The target is 1,4-dihydroxy-2-naphthoyl-CoA hydrolase from Cyanophyceae.

Target sequence: MGQLKIMTYGRIVRFADTDAAGVVYFANVLNFCHEAYEDALLQKGISLPNIPDFPGLALPIVHTEVDFMAPLACGDHLNISLEPQQIDPSSYQIDYWIMHLKGKKLAAQARTRHICLDIQTRHRCELPPILQAWLSSYAGKD

Starting minibinder: MSAEDDEEARRAAEFWLNSGFSEEEILRELMRVYRRGQRALMKHRKDKELIDLFADHHFLYAEYLETKDEKVLAKALFAGAKLRIRVEKLAQ

Here is the predicted structure of the unmutated complex.
């Protein structure tokens, strides 16, 4: 059986994630997405702070988008799925779907675009092989 | 979604249930439709019907995987067929 399960990152909205109106502060949706991204990498043995196979590289996010479909409140249980896609030798994109379990709704959709830079030269460079392998693990799923 | 589309979705769900497909084959179809729904959402971010149909498919498929309840499978196939029909219309 290939990937027949919907792979998600689960987290519960905390009081600290909300604003005075009691709903998630909009920017924290991106934090939830980044948690899911870090979790997906870690499941393949990749840790962003400790990437010893490519010292001197940075993976900045250079573009983000978020659409909000339903409000999220403290105590809500979220499942976040993602689909990364390599765009070219030095860049990739990740799409996210934030599901609200109890309400059975898609609460938000997000996108981030990432590039690989050499820190010294500040030029784009090729994605490290371990990251390309991670991206390839999602390719061809149709 | 029109009554014609609902009937097409019902026939598609019944086809998958009644034509001798293995569970693995059925689950691959559900996942294929799920991924097509994800891609359609990337392009049609504000389509409320697509959003609702995608969520319905997601939760019924996940429920089937956890419970293995055949009644849930039938509902997941129906929800998946409705999602597929919407995706196909948006692609035209």
């Amino acid at each position: 059986m290939g990937q027949l399960k919907i792979m998600t990152y689960g987290r519960i909205v905390r009081f600290a994630d909300t604003d005075a109106a009691g709903v998630v502060y909009f920017a924290n949706v991106l934090n939830f997405c980044h948690e899911a991204y870090e979790d997906a990498l870690l499941q393949k043995g990749i840790s962003l702070p400790n990437i010893p196979d490519f010292p001197g590289l940075a993976l900045p996010i250079v573009h983000t988008e978020v659409d909000f479909m339903a409000p999220l409140a403290c105590g809500d249980h979220l499942n976040i799925s993602l689909e990364p896609q390599q765009i070219d030798p030095s860049s990739y994109q990740i799409d996210y779907w934030i599901m609200h379990l109890k309400g059975k709704k898609l609460a938000a959709q997000a996108r981030t675009r990432h590039i690989c830079l050499d820190i010294q030269t500040r030029h784009r460079c090729e994605l490290p092989p371990i990251l390309q392998a991670w991206l390839s693990s999602y390719a061809g799923k149709d | 979604m029109s009554a014609e589309d609902d009937e097409e979705a019902r026939r598609a769900a019944e086809f998958w249930l009644n034509s001798g497909f293995s569970e693995e084959e059925i689950l691959r179809e559900l996942m294929r439709v799920y991924r097509r729904g994800q891609r359609a959402l990337m392009k049609h971010r504000k389509d409320k019907e697509l959003i609702d149909l995608f969520a319905d498919h997601h939760f019924l498929y996940a429920e089937y995987l956890e419970t293995k309840d055949e009644k849930v499978l039938a509902k997941a196939l129906f929800a998946g067929a409705k999602l597929r029909i919407r995706v196909e219309k948006l692609a035209q």

All structures and binding outcomes described here came from computation rather than measurement.

## Phe59Gly

Computed binding went down when Phe59Gly was made in helix 3 of the binder, so the starting design remained the reference. The phenyl ring had rested against target Met99, Leu101, Lys104 and Lys105, whereas glycine only grazed Leu101 and Lys104. New contacts from binder Tyr34 and Leu60 did not compensate. The likely cost was the lost nonpolar packing, perhaps compounded by glycine's poor fit to a helix.

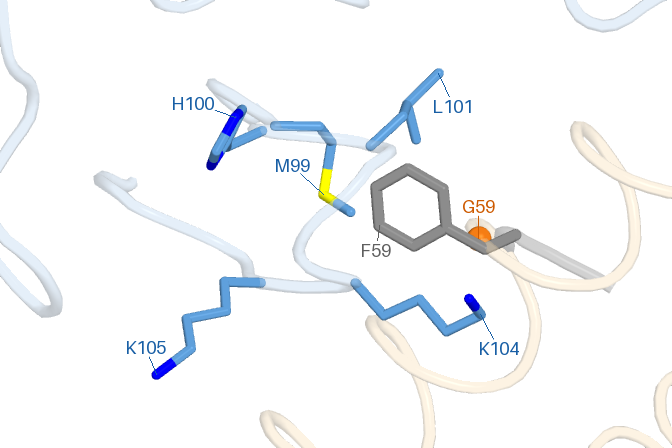
Phe59Gly, with the old side chain in gray, the new residue in orange, and target Met99, Leu101, Lys104 and Lys105 in blue. Throughout, dashed lines are the polar contacts of just the one model drawn; the description keeps to bonds found in a majority of the models.

## Leu65Gln

Leu65Gln, further along helix 3, came out ahead in the prediction and became the reference. Leucine had only brushed target Leu4, Lys5 and Ile6, but glutamine settled against Lys5, and binder Met42 gained contact with target Gln109. A flexible, polar side chain probably suited this target loop better than a branched hydrocarbon.

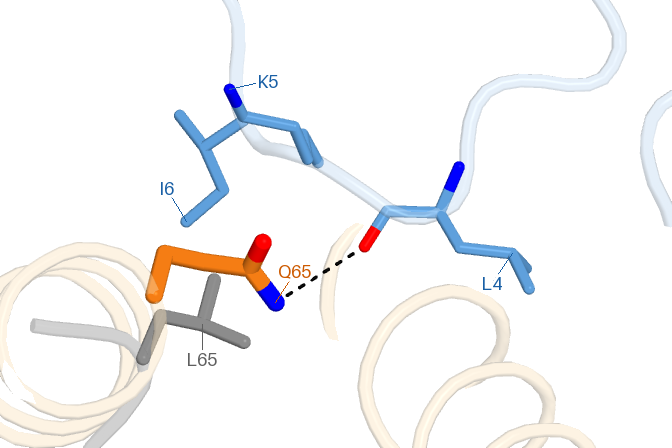
Leu65Gln beside target Leu4, Lys5 and Ile6.

## Arg28Trp

Arg28Trp, in helix 2, was predicted to be severely damaging and was dropped. Arginine had lain against target Leu4, and tryptophan kept that contact while also reaching Gly2. The contacts do not explain so large a loss, although a rigid indole may have been harder to accommodate than a flexible, charged chain.

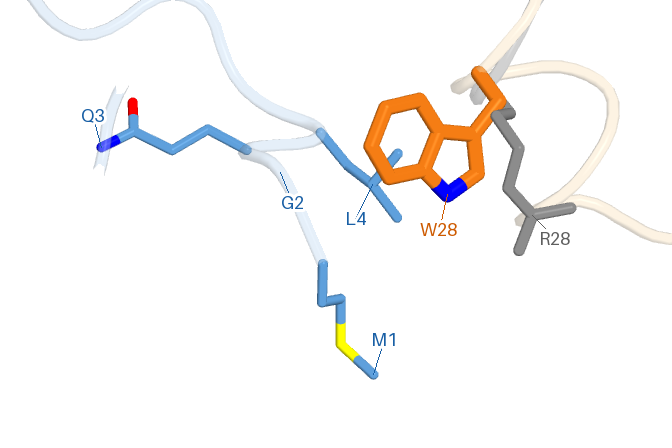
Arg28Trp with target Met1, Gly2, Gln3 and Leu4.

## Glu24Met

Predicted affinity was lower with Glu24Met in helix 2, and the reference stood. Methionine packed against target Leu4, which glutamate had scarcely reached, but binder Met42 lost its contact with target Gln109. That change, or the removal of a charge at the rim of the interface, may have outweighed the extra packing.

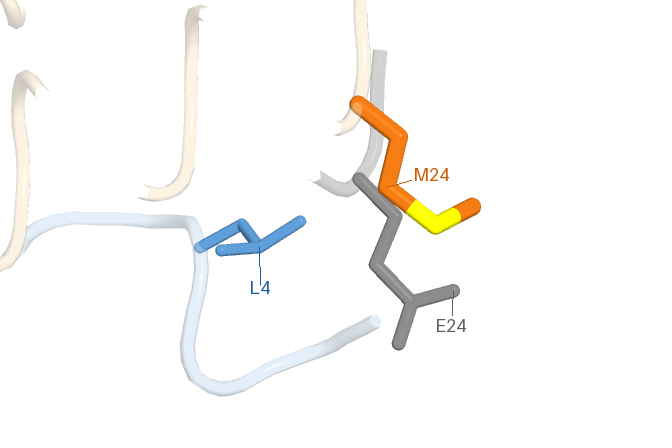
Glu24Met next to target Leu4.

## Leu41Thr

The helix 2 mutation Leu41Thr was predicted to be advantageous and joined Gln65 in the reference. Leucine had leaned on target Leu106 while its backbone hydrogen-bonded to Gln109. Threonine gave up the Leu106 contact, kept the backbone bond and added hydrogen bonds to target Trp97 and Gln109. Binder Phe54 also came to rest on Trp97. The gain plausibly came from a small hydroxyl pairing with polar groups that leucine's side chain could not satisfy.

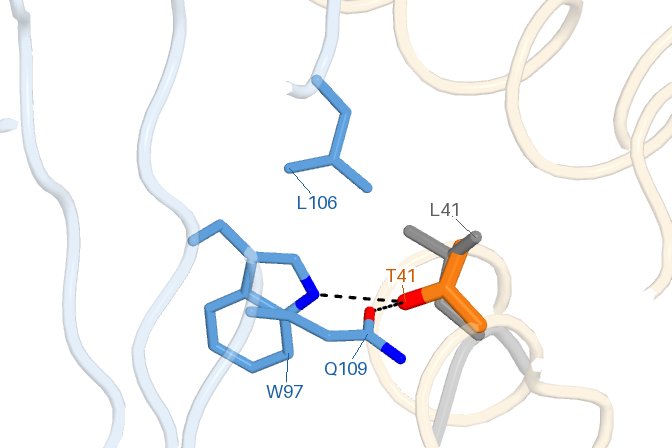
Leu41Thr among target Trp97, Leu106 and Gln109.

## Tyr34Phe

Tyr34Phe, in helix 2, was predicted to be tolerated but brought no advantage and was not kept. Either ring packed against target Ile6, suggesting that the hydroxyl was dispensable. Contacts appeared elsewhere, including a hydrogen bond from binder Gln38 to target Ser81 and a salt bridge from binder Arg39 to target Glu83, without net benefit.

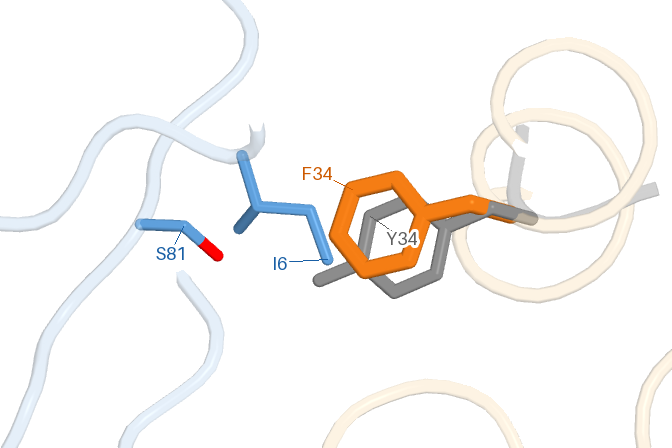
Tyr34Phe near target Ile6 and Ser81.

## Arg39His

Computed binding held about level with Arg39His in helix 2, leaving the reference unchanged. Arginine had formed a salt bridge with target Asp142, while histidine found no lasting partner. Asp142 ends the target chain shown, and an ion pair with a presumably mobile, solvated terminus may be worth little.

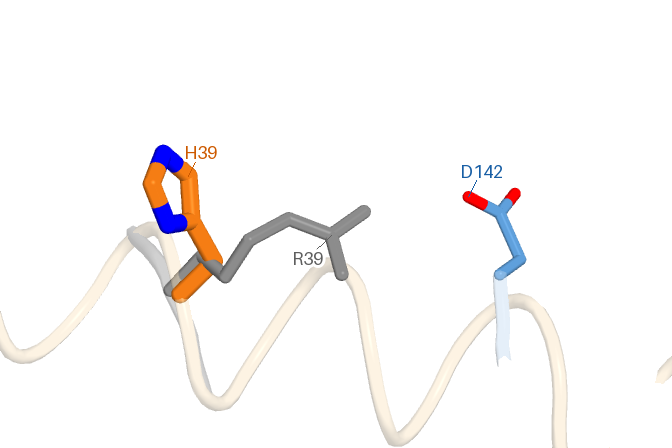
Arg39His with target Asp142.

## Arg39Ala

Cutting the same side chain back with Arg39Ala also made little difference to predicted affinity, and arginine stayed. Alanine made no persistent contact, so the bridge to target Asp142 again looked expendable. Binder Thr41 also lost its side-chain hydrogen bond to target Gln109, which suggested that this bond alone was not essential.

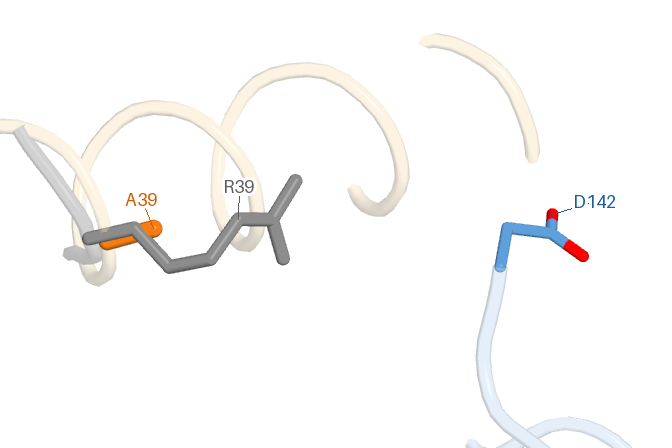
Arg39Ala with target Asp142.

## Thr41Val

The helix 2 mutant Thr41Val came out behind in the prediction, so threonine was retained. Valine has nearly the same shape, with a methyl in place of the hydroxyl. It still touched target Trp97, but the hydrogen bonds to Trp97 and Gln109 disappeared, including the backbone one. Binder Met31 and Met42 also lost packing against target Ile6 and Arg111, respectively. With both leucine and valine behind threonine, hydrogen bonding seemed to matter here more than small size alone.

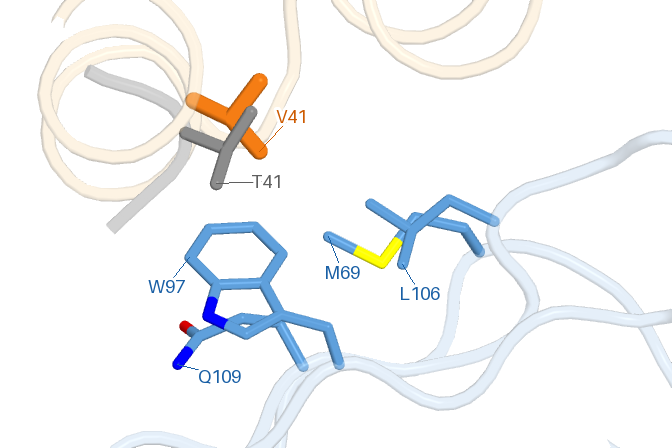
Thr41Val among target Met69, Trp97, Leu106 and Gln109.

## Arg39Gln

Arg39Gln, in helix 2, was neutral in the prediction and was not carried forward. Glutamine only skimmed target Asp142 where arginine had paired with it, and the side-chain bond from binder Thr41 to target Gln109 was again absent. Histidine, alanine and glutamine thus all pointed to an undemanding position.

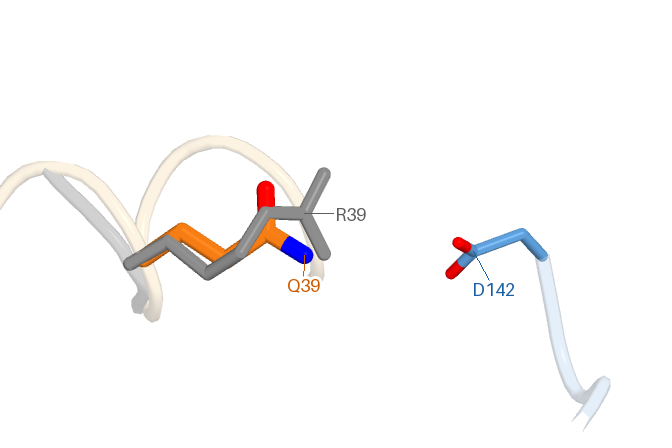
Arg39Gln beside target Asp142.

## Phe54His

Predicted affinity hardly moved with Phe54His in helix 3, and the reference was kept. Phenylalanine had packed against target Trp97, whereas histidine made only glancing contact with Met99. Meanwhile binder Gln38 gained hydrogen bonds to target Ser81 and Trp97, and binder Arg39 paired with target Glu83. Either these offset the loss or the ring packing had contributed little.

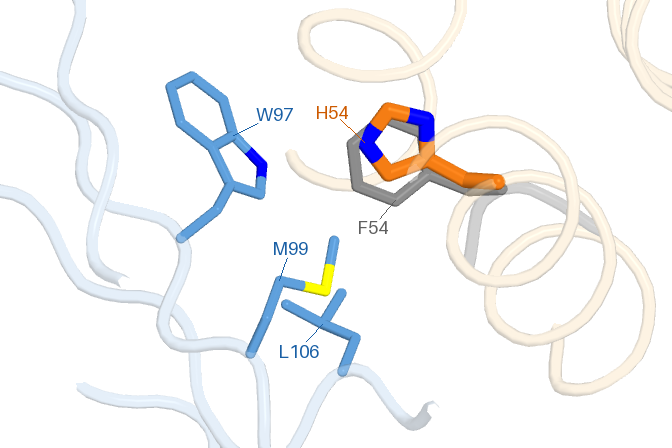
Phe54His with target Trp97, Met99 and Leu106.

## Leu27Phe

Leu27Phe, in helix 2, finished about even with the reference in the prediction and did not replace it. Both side chains sat against target Leu4, although binder Met31 lost contact with target Ile6 in the mutant. Leucine apparently already supplied the nonpolar surface that this spot could use.

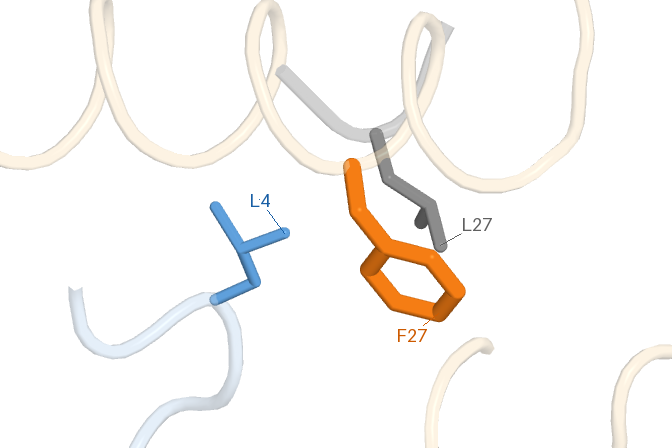
Leu27Phe next to target Leu4.

## Ala62Ser

Ala62Ser, in helix 3, left computed binding essentially unchanged and was not adopted. Alanine and serine each lay just within reach of target Ile6. The added hydroxyl found no hydrogen-bond partner on the target and presumably was not buried enough to carry a penalty.

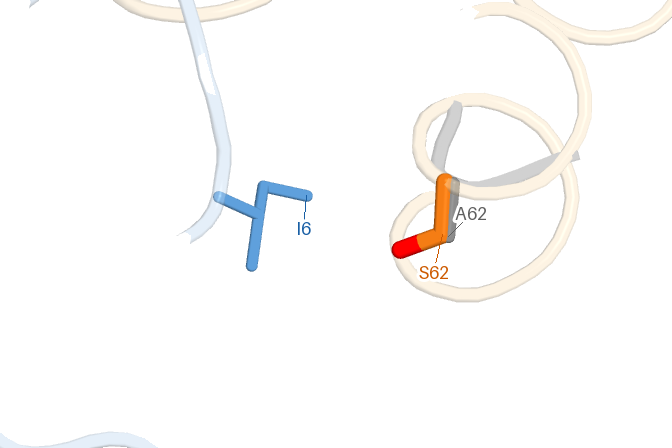
Ala62Ser near target Ile6.

## Met42Gln

Met42Gln, in helix 2, was predicted to be damaging, and methionine stayed. It had spread across target Asp95, Trp97, Gln109 and Arg111, all in strands. Glutamine hydrogen-bonded to Asp95 but packed only against Asp95 and Trp97, and binder Thr41 lost its side-chain bond to Gln109. Even charged and polar residues offer carbon surface to a pliable methionine, and one new hydrogen bond probably could not repay the narrower coverage and the cost of desolvating an amide.

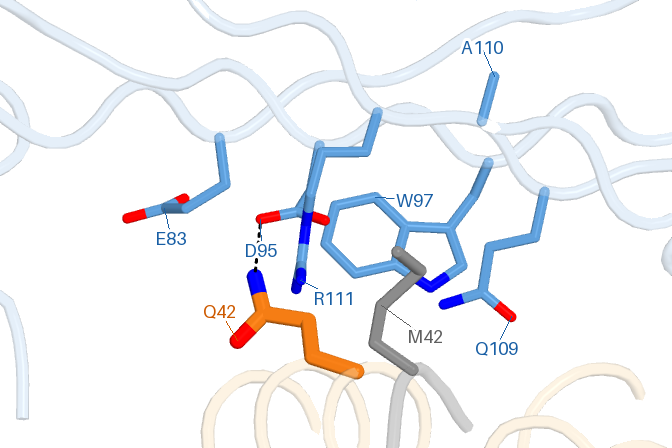
Met42Gln among target Asp95, Trp97, Gln109 and Arg111.

## Glu24Ala

The prediction showed no real change for Glu24Ala in helix 2, so the reference stood. Alanine, like glutamate, made only marginal contact with target Leu4. Since the charge could go without penalty, the earlier setback with Glu24Met more likely came from adding methionine than from removing glutamate.

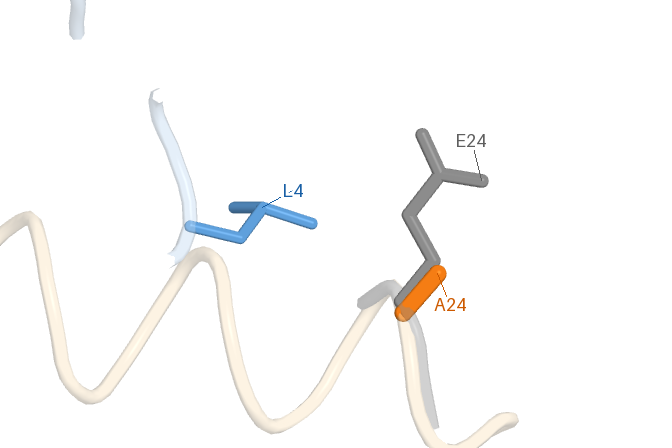
Glu24Ala next to target Leu4.

## Tyr61Pro

Computed binding fell sharply with Tyr61Pro in helix 3, and the mutant was discarded. Tyrosine had packed against target Ile6 and hydrogen-bonded to the backbone of Leu4, but proline held no stable contact. Binder Phe59 also let go of target Lys105. Binder Gln65 lost both its packing against target Lys5 and a hydrogen bond that it made to the Ile6 backbone in the reference. Proline lacks the amide hydrogen that a helix needs, so a distorted helix 3 could explain these wider losses.

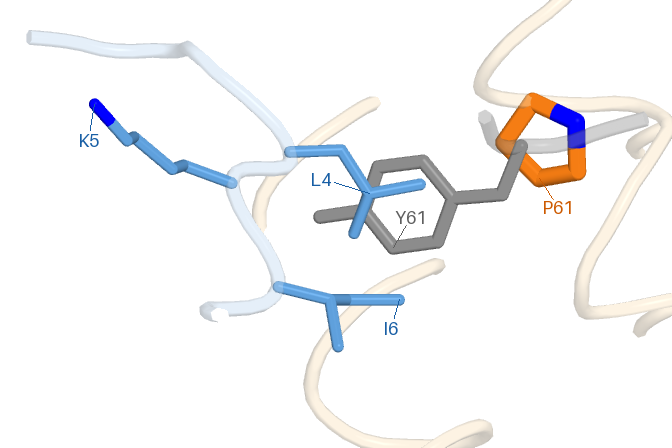
Tyr61Pro beside target Leu4, Lys5 and Ile6.

## Tyr61Phe

At the same position, Tyr61Phe was predicted to be tolerated, though it did not displace the reference. The ring stayed against target Ile6 while the bond to the Leu4 backbone vanished. New contacts from binder Glu24 to target Leu4 and from binder Arg39 to target Glu83 may have helped. The damage from proline therefore probably reflected the missing ring, a disturbed helix or both, more than the missing hydroxyl.

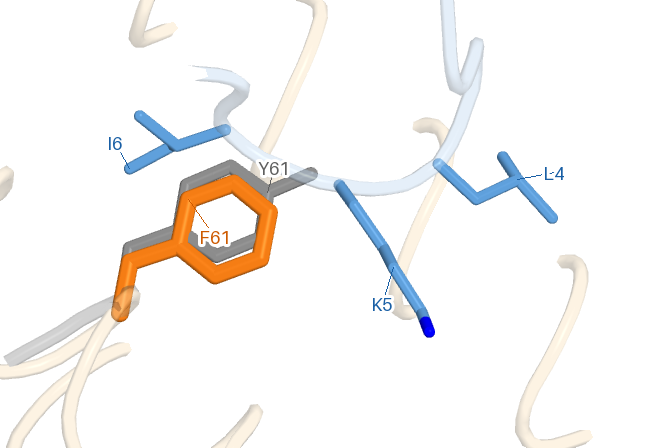
Tyr61Phe beside target Leu4, Lys5 and Ile6.

## His58Phe

His58Phe, in helix 3, gave about the same predicted affinity as the reference and was not kept. Phenylalanine preserved histidine's packing against target Ile6 and Met99 and extended it to Thr8, while binder Tyr34 gained a hydrogen bond to target Ser81. A flat ring seemed sufficient here, whether polar or not.

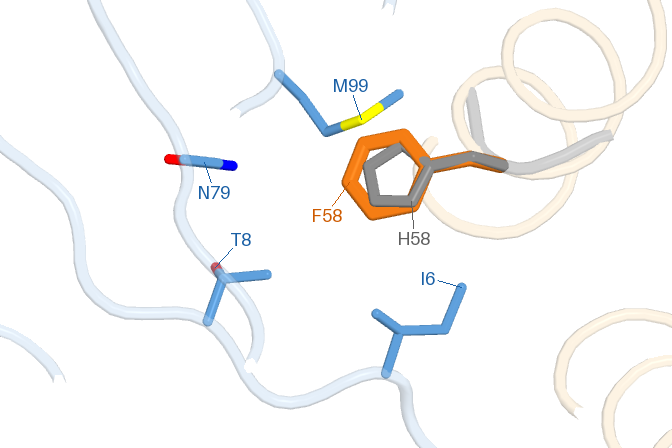
His58Phe with target Ile6, Thr8, Asn79 and Met99.

## The final design and what the predictions favor

The best design carried Leu41Thr and Leu65Gln. It came out far ahead of the starting design in the prediction, with a confidently modelled interface.

Final sequence: MSAEDDEEARRAAEFWLNSGFSEEEILRELMRVYRRGQRATMKHRKDKELIDLFADHHFLYAEYQETKDEKVLAKALFAGAKLRIRVEKLAQ

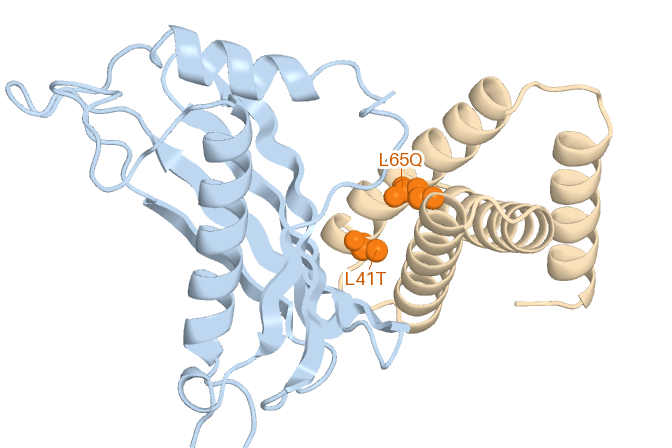
The final complex, with the target in pale blue, the binder in pale orange, and the altered side chains Thr41 and Gln65 as orange spheres.

Against the target's strands, the predictions favor a small hydrogen-bonding side chain beside a flexible nonpolar one: binder Thr41 bonding to target Trp97 and Gln109, and binder Met42 covering those residues along with Asp95 and Arg111. They also favor a large hydrophobic residue at binder position 59, facing target Met99, Leu101, Lys104 and Lys105. Binder Arg45 formed salt bridges with target Glu65 and Asp67, but its contribution was never tested.

Along the target loop from Leu4 to Ile6, the predictions prefer glutamine to leucine at binder position 65. Rings at binder positions 34, 58 and 61 surrounded target Ile6, and each could be phenylalanine. Binder position 39 accepted every replacement tried, and positions 27, 54 and 62 each accepted the one tested.

The changes to avoid in the binder are proline at 61, glycine at 59, leucine or valine at 41, glutamine at 42, and tryptophan at 28 or methionine at 24. Those last two added contacts near target Leu4 yet lowered predicted affinity, so more contact alone was a poor guide to a better design.